# Substitutions in a nanobody designed against a RelE/ParE family toxin

Target, a type II toxin-antitoxin system RelE/ParE family toxin from an unclassified Brevundimonas (possibly one domain of it): MIFSVSPRLAAARDVEETVDYYAMEAGQKIADRFVNALAKAYDRLAHAPEAGSPLVGAALGLNGLRTWPIAGFPYLICYQAGNGVIDIWRVLHAQRDLGKALSTSTH

Starting nanobody: EVQLVESGGGLVQPGGSLRLSCAASGSNYSYLVQAWYRQAPGKGRELVAGIAPTGRTNYADSVKGRFTISRDNAKNTLYLQMNSLRPEDTAVYYCAFLILLLDTGVINEYWGQGTLVTVSS

Computed backbone of the complex, before any changes:
Amino acid sequence: MIFSVSPRLAAARDVEETVDYYAMEAGQKIADRFVNALAKAYDRLAHAPEAGSPLVGAALGLNGLRTWPIAGFPYLICYQAGNGVIDIWRVLHAQRDLGKALSTSTH
Amino acid sequence: EVQLVESGGGLVQPGGSLRLSCAASGSNYSYLVQAWYRQAPGKGRELVAGIAPTGRTNYADSVKGRFTISRDNAKNTLYLQMNSLRPEDTAVYYCAFLILLLDTGVINEYWGQGTLVTVSS
């Protein structure tokens, strides 16, 4: 069974901000690489919902939260899986205060 | 390459204490989160405690008030202080790190090989 990937509004905003950042600071080729890497990561999660690491969720007390890195970029997809859905909470730079970012945006 | 080595396990009587250590090798990386897990015979691996880089901690309900997770950044070592030990705390204890490699930007999860804690009279 292949799960459906469902980004929350906050995750879509995160992606838009990151794409804009790379397009302005590193060029359109790098921004395109980010989009492609994100698409591949979403597809991987759709086929393997529990592939992501439970460690961020464990450290922050967010039960069921998993993270998956975006290959070639220091970004994490923060998600939960269940009922045939990959619920994408956020797409965050790994060195941000993840506790603050995830606590204030859990909708 | 990053390697994690646990130590401090052993046999202890109920009510006793142990301090587990997890030393990380290598350089040029940033810890994103660190945790202790345990696995009792015939059971799945379960969270014991986790710590974020900011110092925020989280504990399984079964160990709150008895166990303390901490780290020493100068020694690259994660600790688990275990007090008031009970027979149900008997398990292999594993440390786990989520690490950003600063040279490559790659994010990887690392686990130690485990250290056995036995609580028995």

The site combined a largely helical stretch of the target, from Ser53 to Gly61, with a strand and loop surface around Pro69, Pro74 and Leu76, and a segment around Ala94 and Gln95. The nanobody began with all three CDRs in contact, joined by framework residues Tyr37, Leu47 and Trp111. Numbering runs sequentially along each chain and follows no antibody scheme.

Every structure and outcome here was computed, and no binding was measured. A script chose the substitutions, making each variant from the best design so far.

## Arg56 to Leu, Gly105 to Gln and Glu109 to Gln

The nanobody's Arg56, in CDR2, lay against target Leu60 and hydrogen-bonded to its backbone. In CDR3, Gly105 grazed target Phe73 and Pro74, while Glu109 hydrogen-bonded to target Ser53 and rested on Leu55.

The modelled interaction became much weaker, with no reliable pose, so the starting design stayed. Disturbing hydrogen bonds at both ends of the helical stretch may have been costly, but the substitutions could not be judged separately.

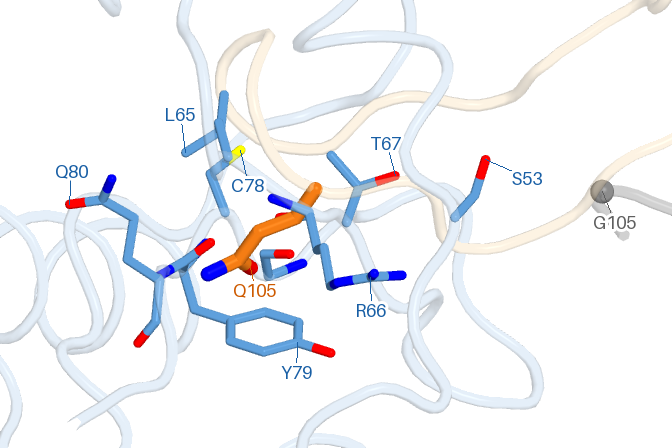
Gly105 to Gln, with the variant laid onto the earlier pose near target Ser53, Arg66, Thr67 and Tyr79; the old side chain is gray, the new one orange and target residues blue. The close-ups each come from a single predicted structure, whose polar contacts are dashed; the text counts only contacts that most of the models share.

## Ala52 to Leu

Ala52, in CDR2, only just reached target Ala59 and Leu60.

Leucine strengthened the modelled interaction and was carried forward. It packed against both residues, probably covering nonpolar surface that a methyl group had left exposed. The nanobody's Asn58 also gained contact with Ala59. The gain came despite Arg56 losing its backbone hydrogen bond, Val33 leaving Ala59 and Asn58 leaving target Gly61.

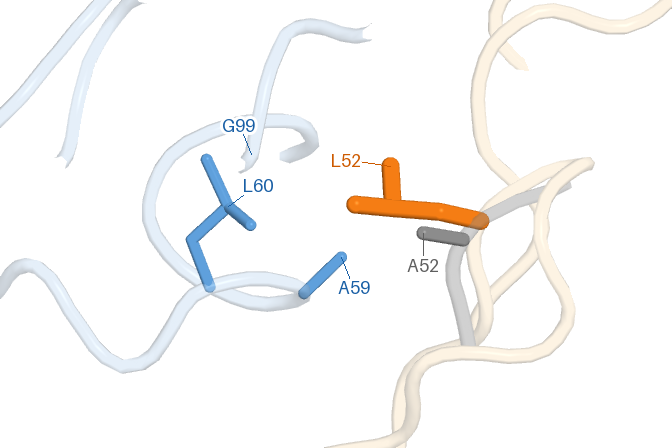
Ala52 to Leu beside target Ala59, Leu60 and Gly99.

## Arg56 to His, Phe97 to Leu and Glu109 to Val

Arg56 now simply rested on target Leu60. Phe97, in CDR3, skimmed target Leu55, and Glu109 still touched Leu55 and hydrogen-bonded to Ser53.

This variant was dropped, as its modelled interaction was far weaker and no dependable pose emerged. Valine cannot make glutamate's side-chain hydrogen bond, which offered one possible explanation, though either of the other substitutions could have contributed.

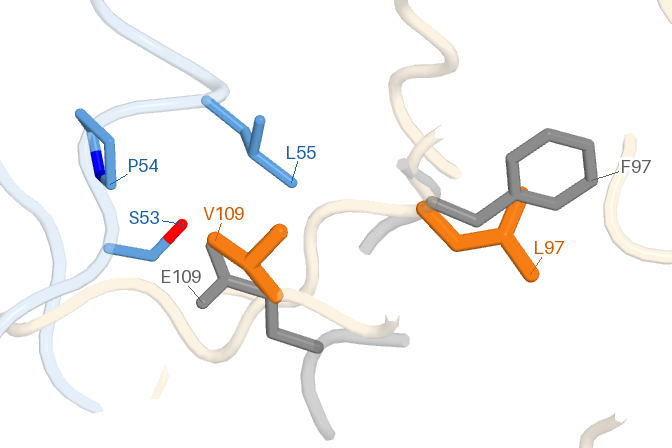
Glu109 to Val and Phe97 to Leu, with the variant laid onto the earlier pose near target Ser53, Pro54 and Leu55.

## Leu52 to Tyr

The nanobody's Leu52 sat against target Ala59 and Leu60.

With tyrosine, the modelled interaction weakened sharply, and leucine stayed. The pose shifted, and Tyr52 kept Leu60 but lost Ala59. A long, rigid ring with a polar tip probably could not fit where the branched aliphatic chain had.

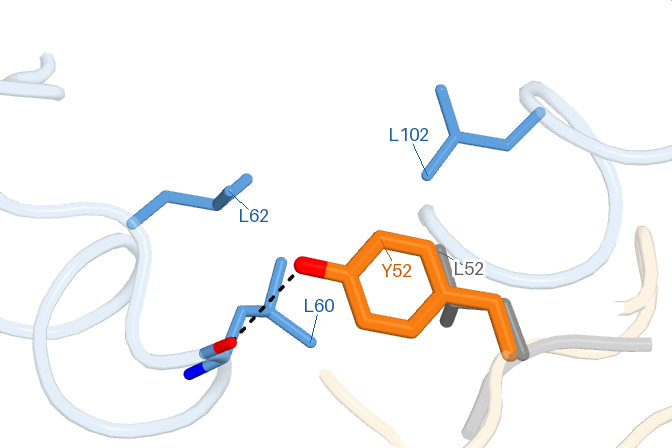
Leu52 to Tyr, with the old binder laid onto the new pose, near target Leu60, Leu62 and Leu102.

## Leu98 to His

The nanobody's Leu98, in CDR3, made light contact with target Ser53, Leu55, Val56, Thr67 and Leu76.

The modelled interaction was much weaker with histidine, which was rejected. No trustworthy pose remained. The leucine's surroundings were largely nonpolar, so burying a polar ring there without hydrogen-bond partners was a likely cause. Light contacts evidently did not make a position free to change.

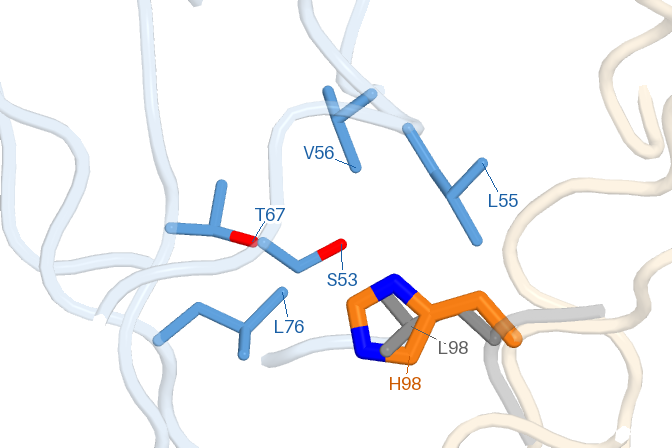
Leu98 to His among target Ser53, Leu55, Val56, Thr67 and Leu76.

## Ile107 to Leu

Ile107, in CDR3, lay across target Pro69, Pro74 and Leu76.

Conservative as it looked, the substitution greatly weakened the modelled interaction and was not kept. Leu107 held Pro69 and Leu76 but lost Pro74. The two side chains have the same size and branch at different carbons, suggesting that shape mattered on this patch, or that isoleucine's beta branch helped set the loop's conformation.

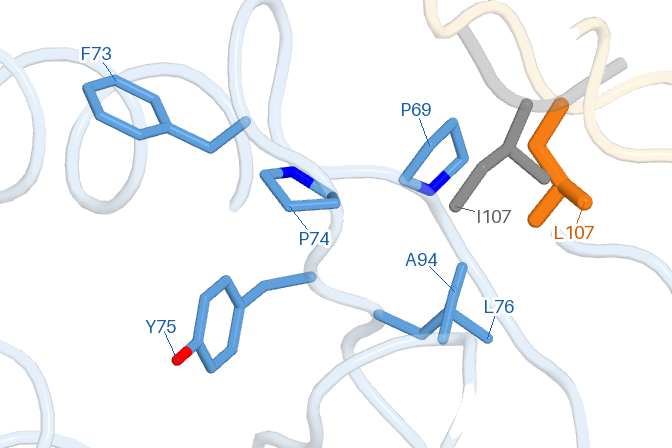
Ile107 to Leu against target Pro69, Pro74 and Leu76.

## Leu52 to Val

This variant shortened the CDR2 side chain that covered target Ala59 and Leu60.

The modelled interaction was about as strong as before, and Leu52 was retained. Valine packed only on Leu60, while the nanobody's Arg56 recovered its hydrogen bond to that residue's backbone. The bond may have offset the lost packing.

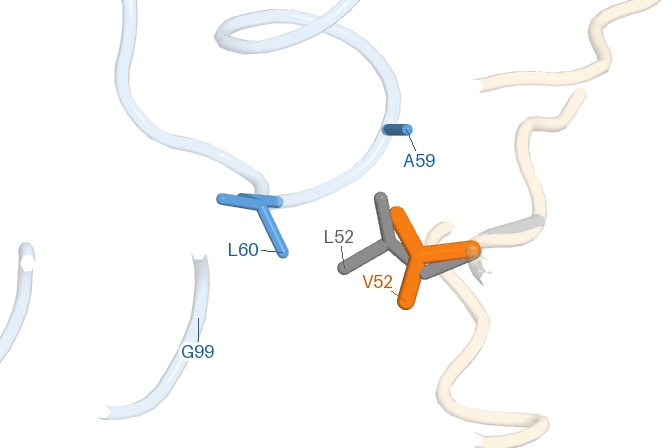
Val replacing Leu52 near target Ala59, Leu60 and Gly99.

## Val33 to Gly

Val33, in CDR1, rested on target Leu55 and Val56.

Removing its side chain left the modelled interaction essentially unchanged, and the best design so far stood. Gly33 scarcely reached Leu55, but other nanobody residues gained contacts: Leu52 with target Val56, Asn58 with Gly61 and Leu98 with Ser53. These neighbours seemed able to compensate.

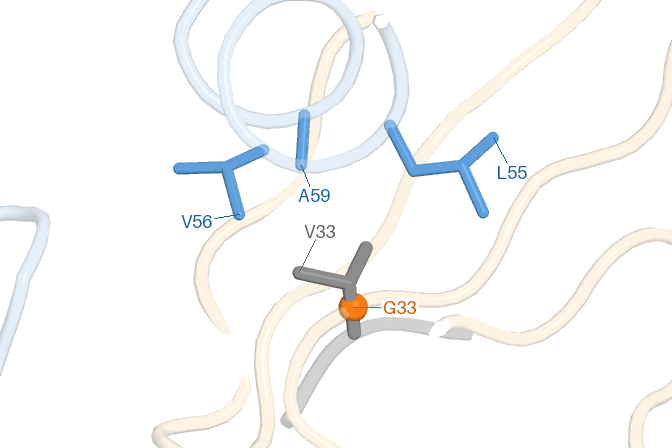
Val33 to Gly facing target Leu55, Val56 and Ala59.

## Gly105 to Asn

Gly105, having no side chain, only brushed target Phe73 and Pro74.

A stronger modelled interaction followed, and Asn105 joined Leu52 in the best design so far. The asparagine packed on both residues, and Ser30 in CDR1 gained a hydrogen bond to target Gln95. A compact amide plausibly added contact with this loop while still tolerating solvent.

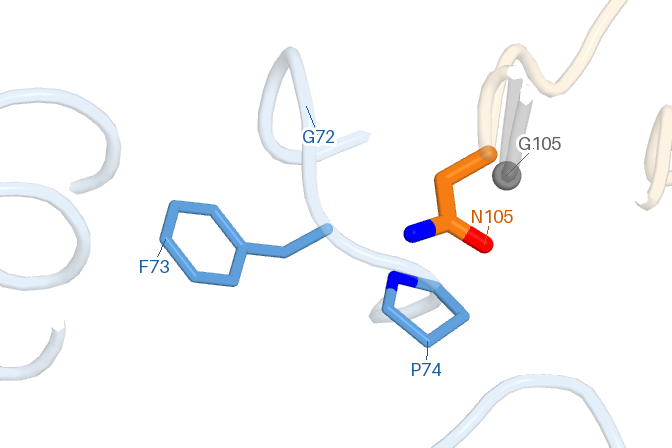
Gly105 to Asn beside target Gly72, Phe73 and Pro74.

## Leu32 to Phe, Val33 to Ile and Arg56 to Gly

In CDR1, Leu32 touched target Ala94, and Val33 touched Leu55 and Val56. Arg56 lay against target Leu60.

Together the substitutions made the modelled interaction far weaker, and they were discarded. The complex had no reliable pose. Extra bulk in CDR1 may have crowded the interface, or removing the arginine may have uncovered Leu60; this variant could not distinguish the two.

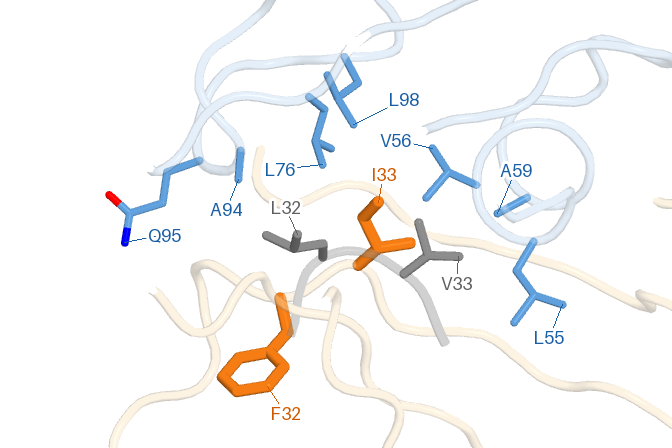
Val33 to Ile and Leu32 to Phe near target Leu55, Val56 and Ala94.

## Ser30 to Lys, Leu102 to Phe and Asn105 to Phe

The nanobody's Ser30 hydrogen-bonded to target Gln95, which Leu102 in CDR3 touched lightly. Asn105 lay on target Phe73 and Pro74.

The modelled interaction weakened, so none of these was adopted. Lys30 rested on Gln95 without the hydrogen bond, and the phenylalanines reached only what their predecessors had. The lost bond may have mattered, with the added rings offering little in return.

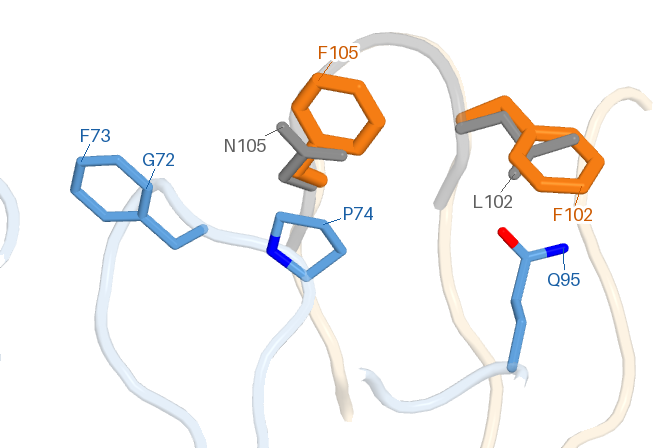
Asn105 to Phe and Leu102 to Phe near target Phe73, Pro74 and Gln95.

## Leu32 to Val, Val33 to Ala and Val106 to Asn

Leu32 lay on target Ala94 and Val33 on Leu55 and Val56, whereas Val106, in CDR3, had no steady contact with the target.

This combination gave a stronger modelled interaction, and all three substitutions were carried forward. Val32 lightly touched target Val56, Leu76, Ala94 and Leu98. Ala33 kept Leu55 and Val56, and Asn106 grazed target Gly72. The nanobody's Leu98 now packed on Ser53 and Leu55, and its Asn58 on Leu60, although Ser30 lost its hydrogen bond.

Smaller CDR1 side chains may have let the surfaces settle closer, and asparagine may have suited an exposed position better than valine. No single substitution could be credited.

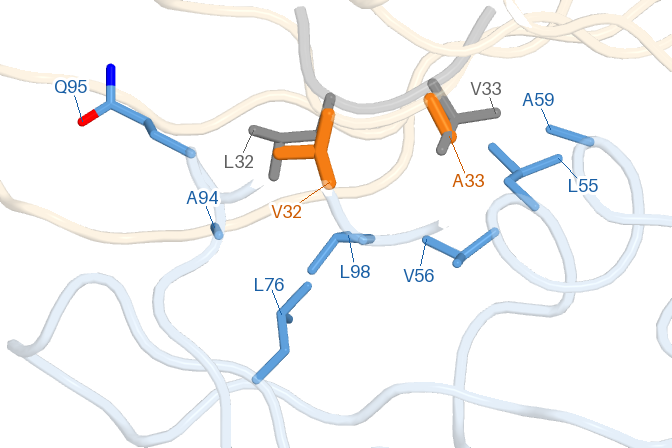
Val33 to Ala and Leu32 to Val among target Leu55, Val56, Leu76, Ala94 and Leu98.

## Leu52 to Trp, Leu102 to Asn and Thr104 to Asn

Leu52 covered target Ala59 and Leu60. In CDR3, Leu102 and Thr104 made marginal contact with target Gln95 and Gly72, respectively.

The variant was set aside because its modelled interaction was weaker. Trp52 reached target Val56, Leu60 and Leu98, and Arg56 regained its backbone hydrogen bond. However, the nanobody's Thr54 left target Asp97, and Asn58 stopped packing on Ala59 and Leu60. Asn102 had no steady contact, while Asn104 still skimmed Gly72. The large indole may have displaced its CDR2 neighbours, though its effect was not isolated.

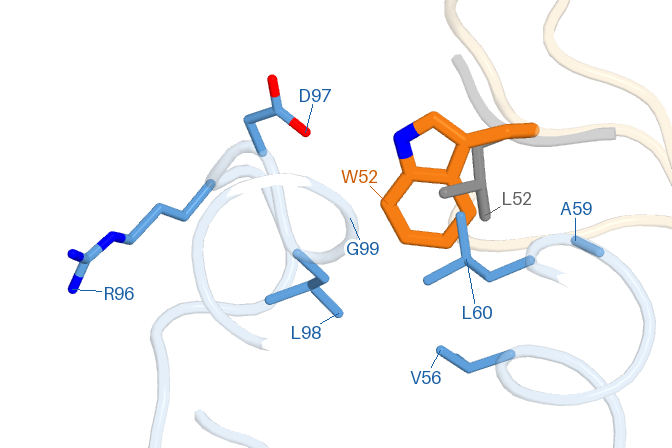
Leu52 to Trp near target Val56, Ala59, Leu60 and Leu98.

## Thr54 to Gln

Thr54, in CDR2, rested against target Asp97.

Glutamine made no clear difference to the modelled interaction, and threonine stayed. Gln54 also touched Asp97, and Leu52 gained contact with target Leu98. Either neutral polar side chain appeared acceptable beside the aspartate.

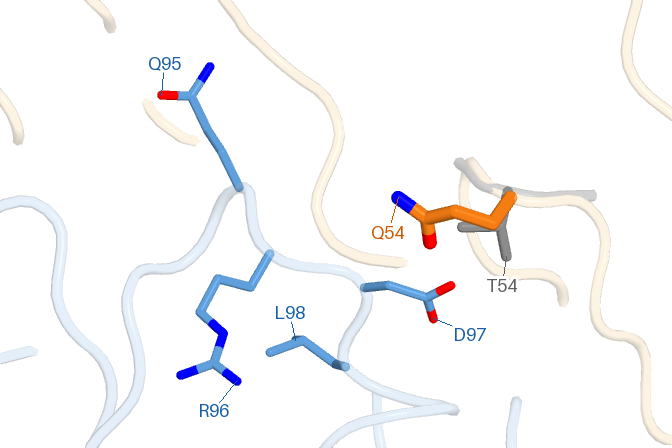
Thr54 to Gln beside target Gln95, Arg96, Asp97 and Leu98.

## Leu52 to Ile

Here the leucine against target Ala59 and Leu60 was exchanged for its beta-branched isomer.

The strength of the modelled interaction held roughly level, leaving Leu52 in place. Ile52 packed on Leu60 alone, and the nanobody's Leu98 came away from Ser53, but Arg56 hydrogen-bonded to the backbones of target Leu60 and Gly99. As with valine, packing seemed to have been traded for hydrogen bonding.

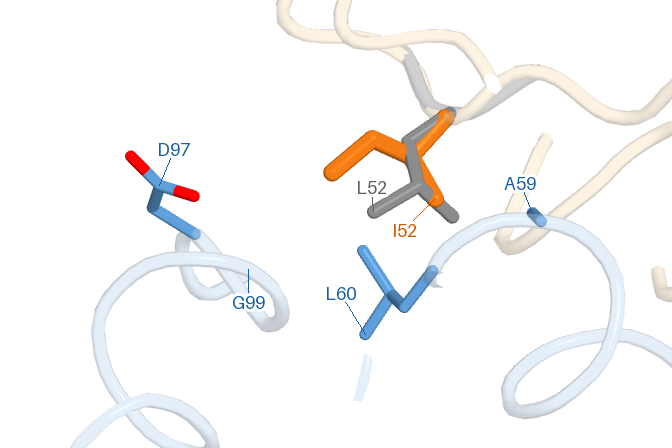
Leu52 to Ile near target Ala59, Leu60, Asp97 and Gly99.

## Leu52 to Gly, Ala96 to Ile and Phe97 to Tyr

Leu52 lay on target Ala59 and Leu60. In CDR3, Ala96 packed against target Leu55, which Phe97 only brushed.

The result was a much weaker modelled interaction, and the variant was not kept. Gly52 hardly reached Ala59, the nanobody's Arg56 and Asn58 both stopped packing on Leu60, and its Leu98 left Ser53. Ile96 and Tyr97 touched Leu55 much as their predecessors had. Uncovering Leu60 was a plausible cause, but crowding in CDR3 could not be excluded.

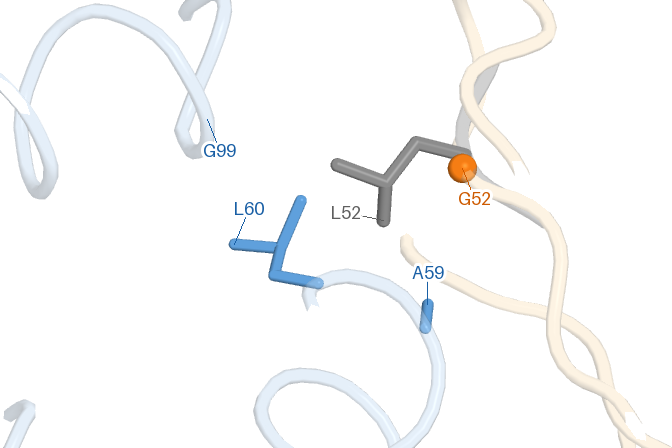
Leu52 to Gly opposite target Ala59, Leu60 and Gly99.

## Ile51 to Leu

Ile51, in CDR2, made only glancing contact with target Ala59.

The modelled interaction was neither clearly stronger nor weaker, so isoleucine remained. Leu51 touched Ala59 just as lightly, suggesting that the branching of this side chain mattered little to the interface.

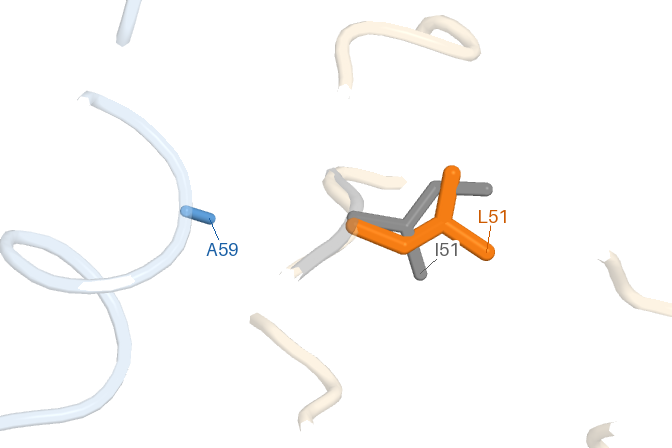
Ile51 to Leu near target Ala59.

## The resulting design and what the target wants

Best design overall: EVQLVESGGGLVQPGGSLRLSCAASGSNYSYVAQAWYRQAPGKGRELVAGILPTGRTNYADSVKGRFTISRDNAKNTLYLQMNSLRPEDTAVYYCAFLILLLDTNNINEYWGQGTLVTVSS

It carried Leu32 to Val, Val33 to Ala, Ala52 to Leu, Gly105 to Asn and Val106 to Asn. Its modelled interaction was much stronger than that of the starting nanobody, and its interface was predicted with confidence.

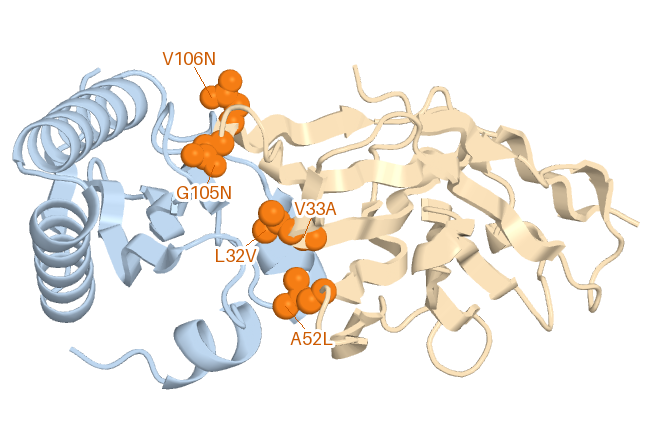
The whole final complex, with the target in pale blue, the nanobody in pale orange and side chains that differ from the start as orange spheres.

The predictions favored close, mostly nonpolar coverage of the target's helical stretch. Target Leu55 was surrounded by the nanobody's Ala33, Tyr37, Ala96, Leu98 and Glu109, with leucine strongly preferred to histidine at position 98. Target Ala58 to Gly61 were covered by nanobody Leu47, Leu52, Arg56 and Asn58, the last hydrogen-bonding to the Ala58 backbone. Position 52 did best with a medium aliphatic side chain: leucine, valine or isoleucine.

On the patch around target Pro69, Phe73, Pro74 and Leu76, the predictions favored isoleucine over leucine at nanobody position 107 and asparagine over glycine at 105. Leu100 bridged target Pro74 and Gln95, while threonine or glutamine at 54 served beside target Asp97. Smaller residues at 32 and 33 and a polar one at 106 were favored as a group.

The clearest predicted liabilities were Tyr52, His98 and Leu107, each tested alone. Tryptophan or glycine at 52, extra bulk at 32 and 33, and replacement of Arg56 or Glu109 appeared only in combinations with weaker modelled interactions, so the predictions argued against them with less certainty.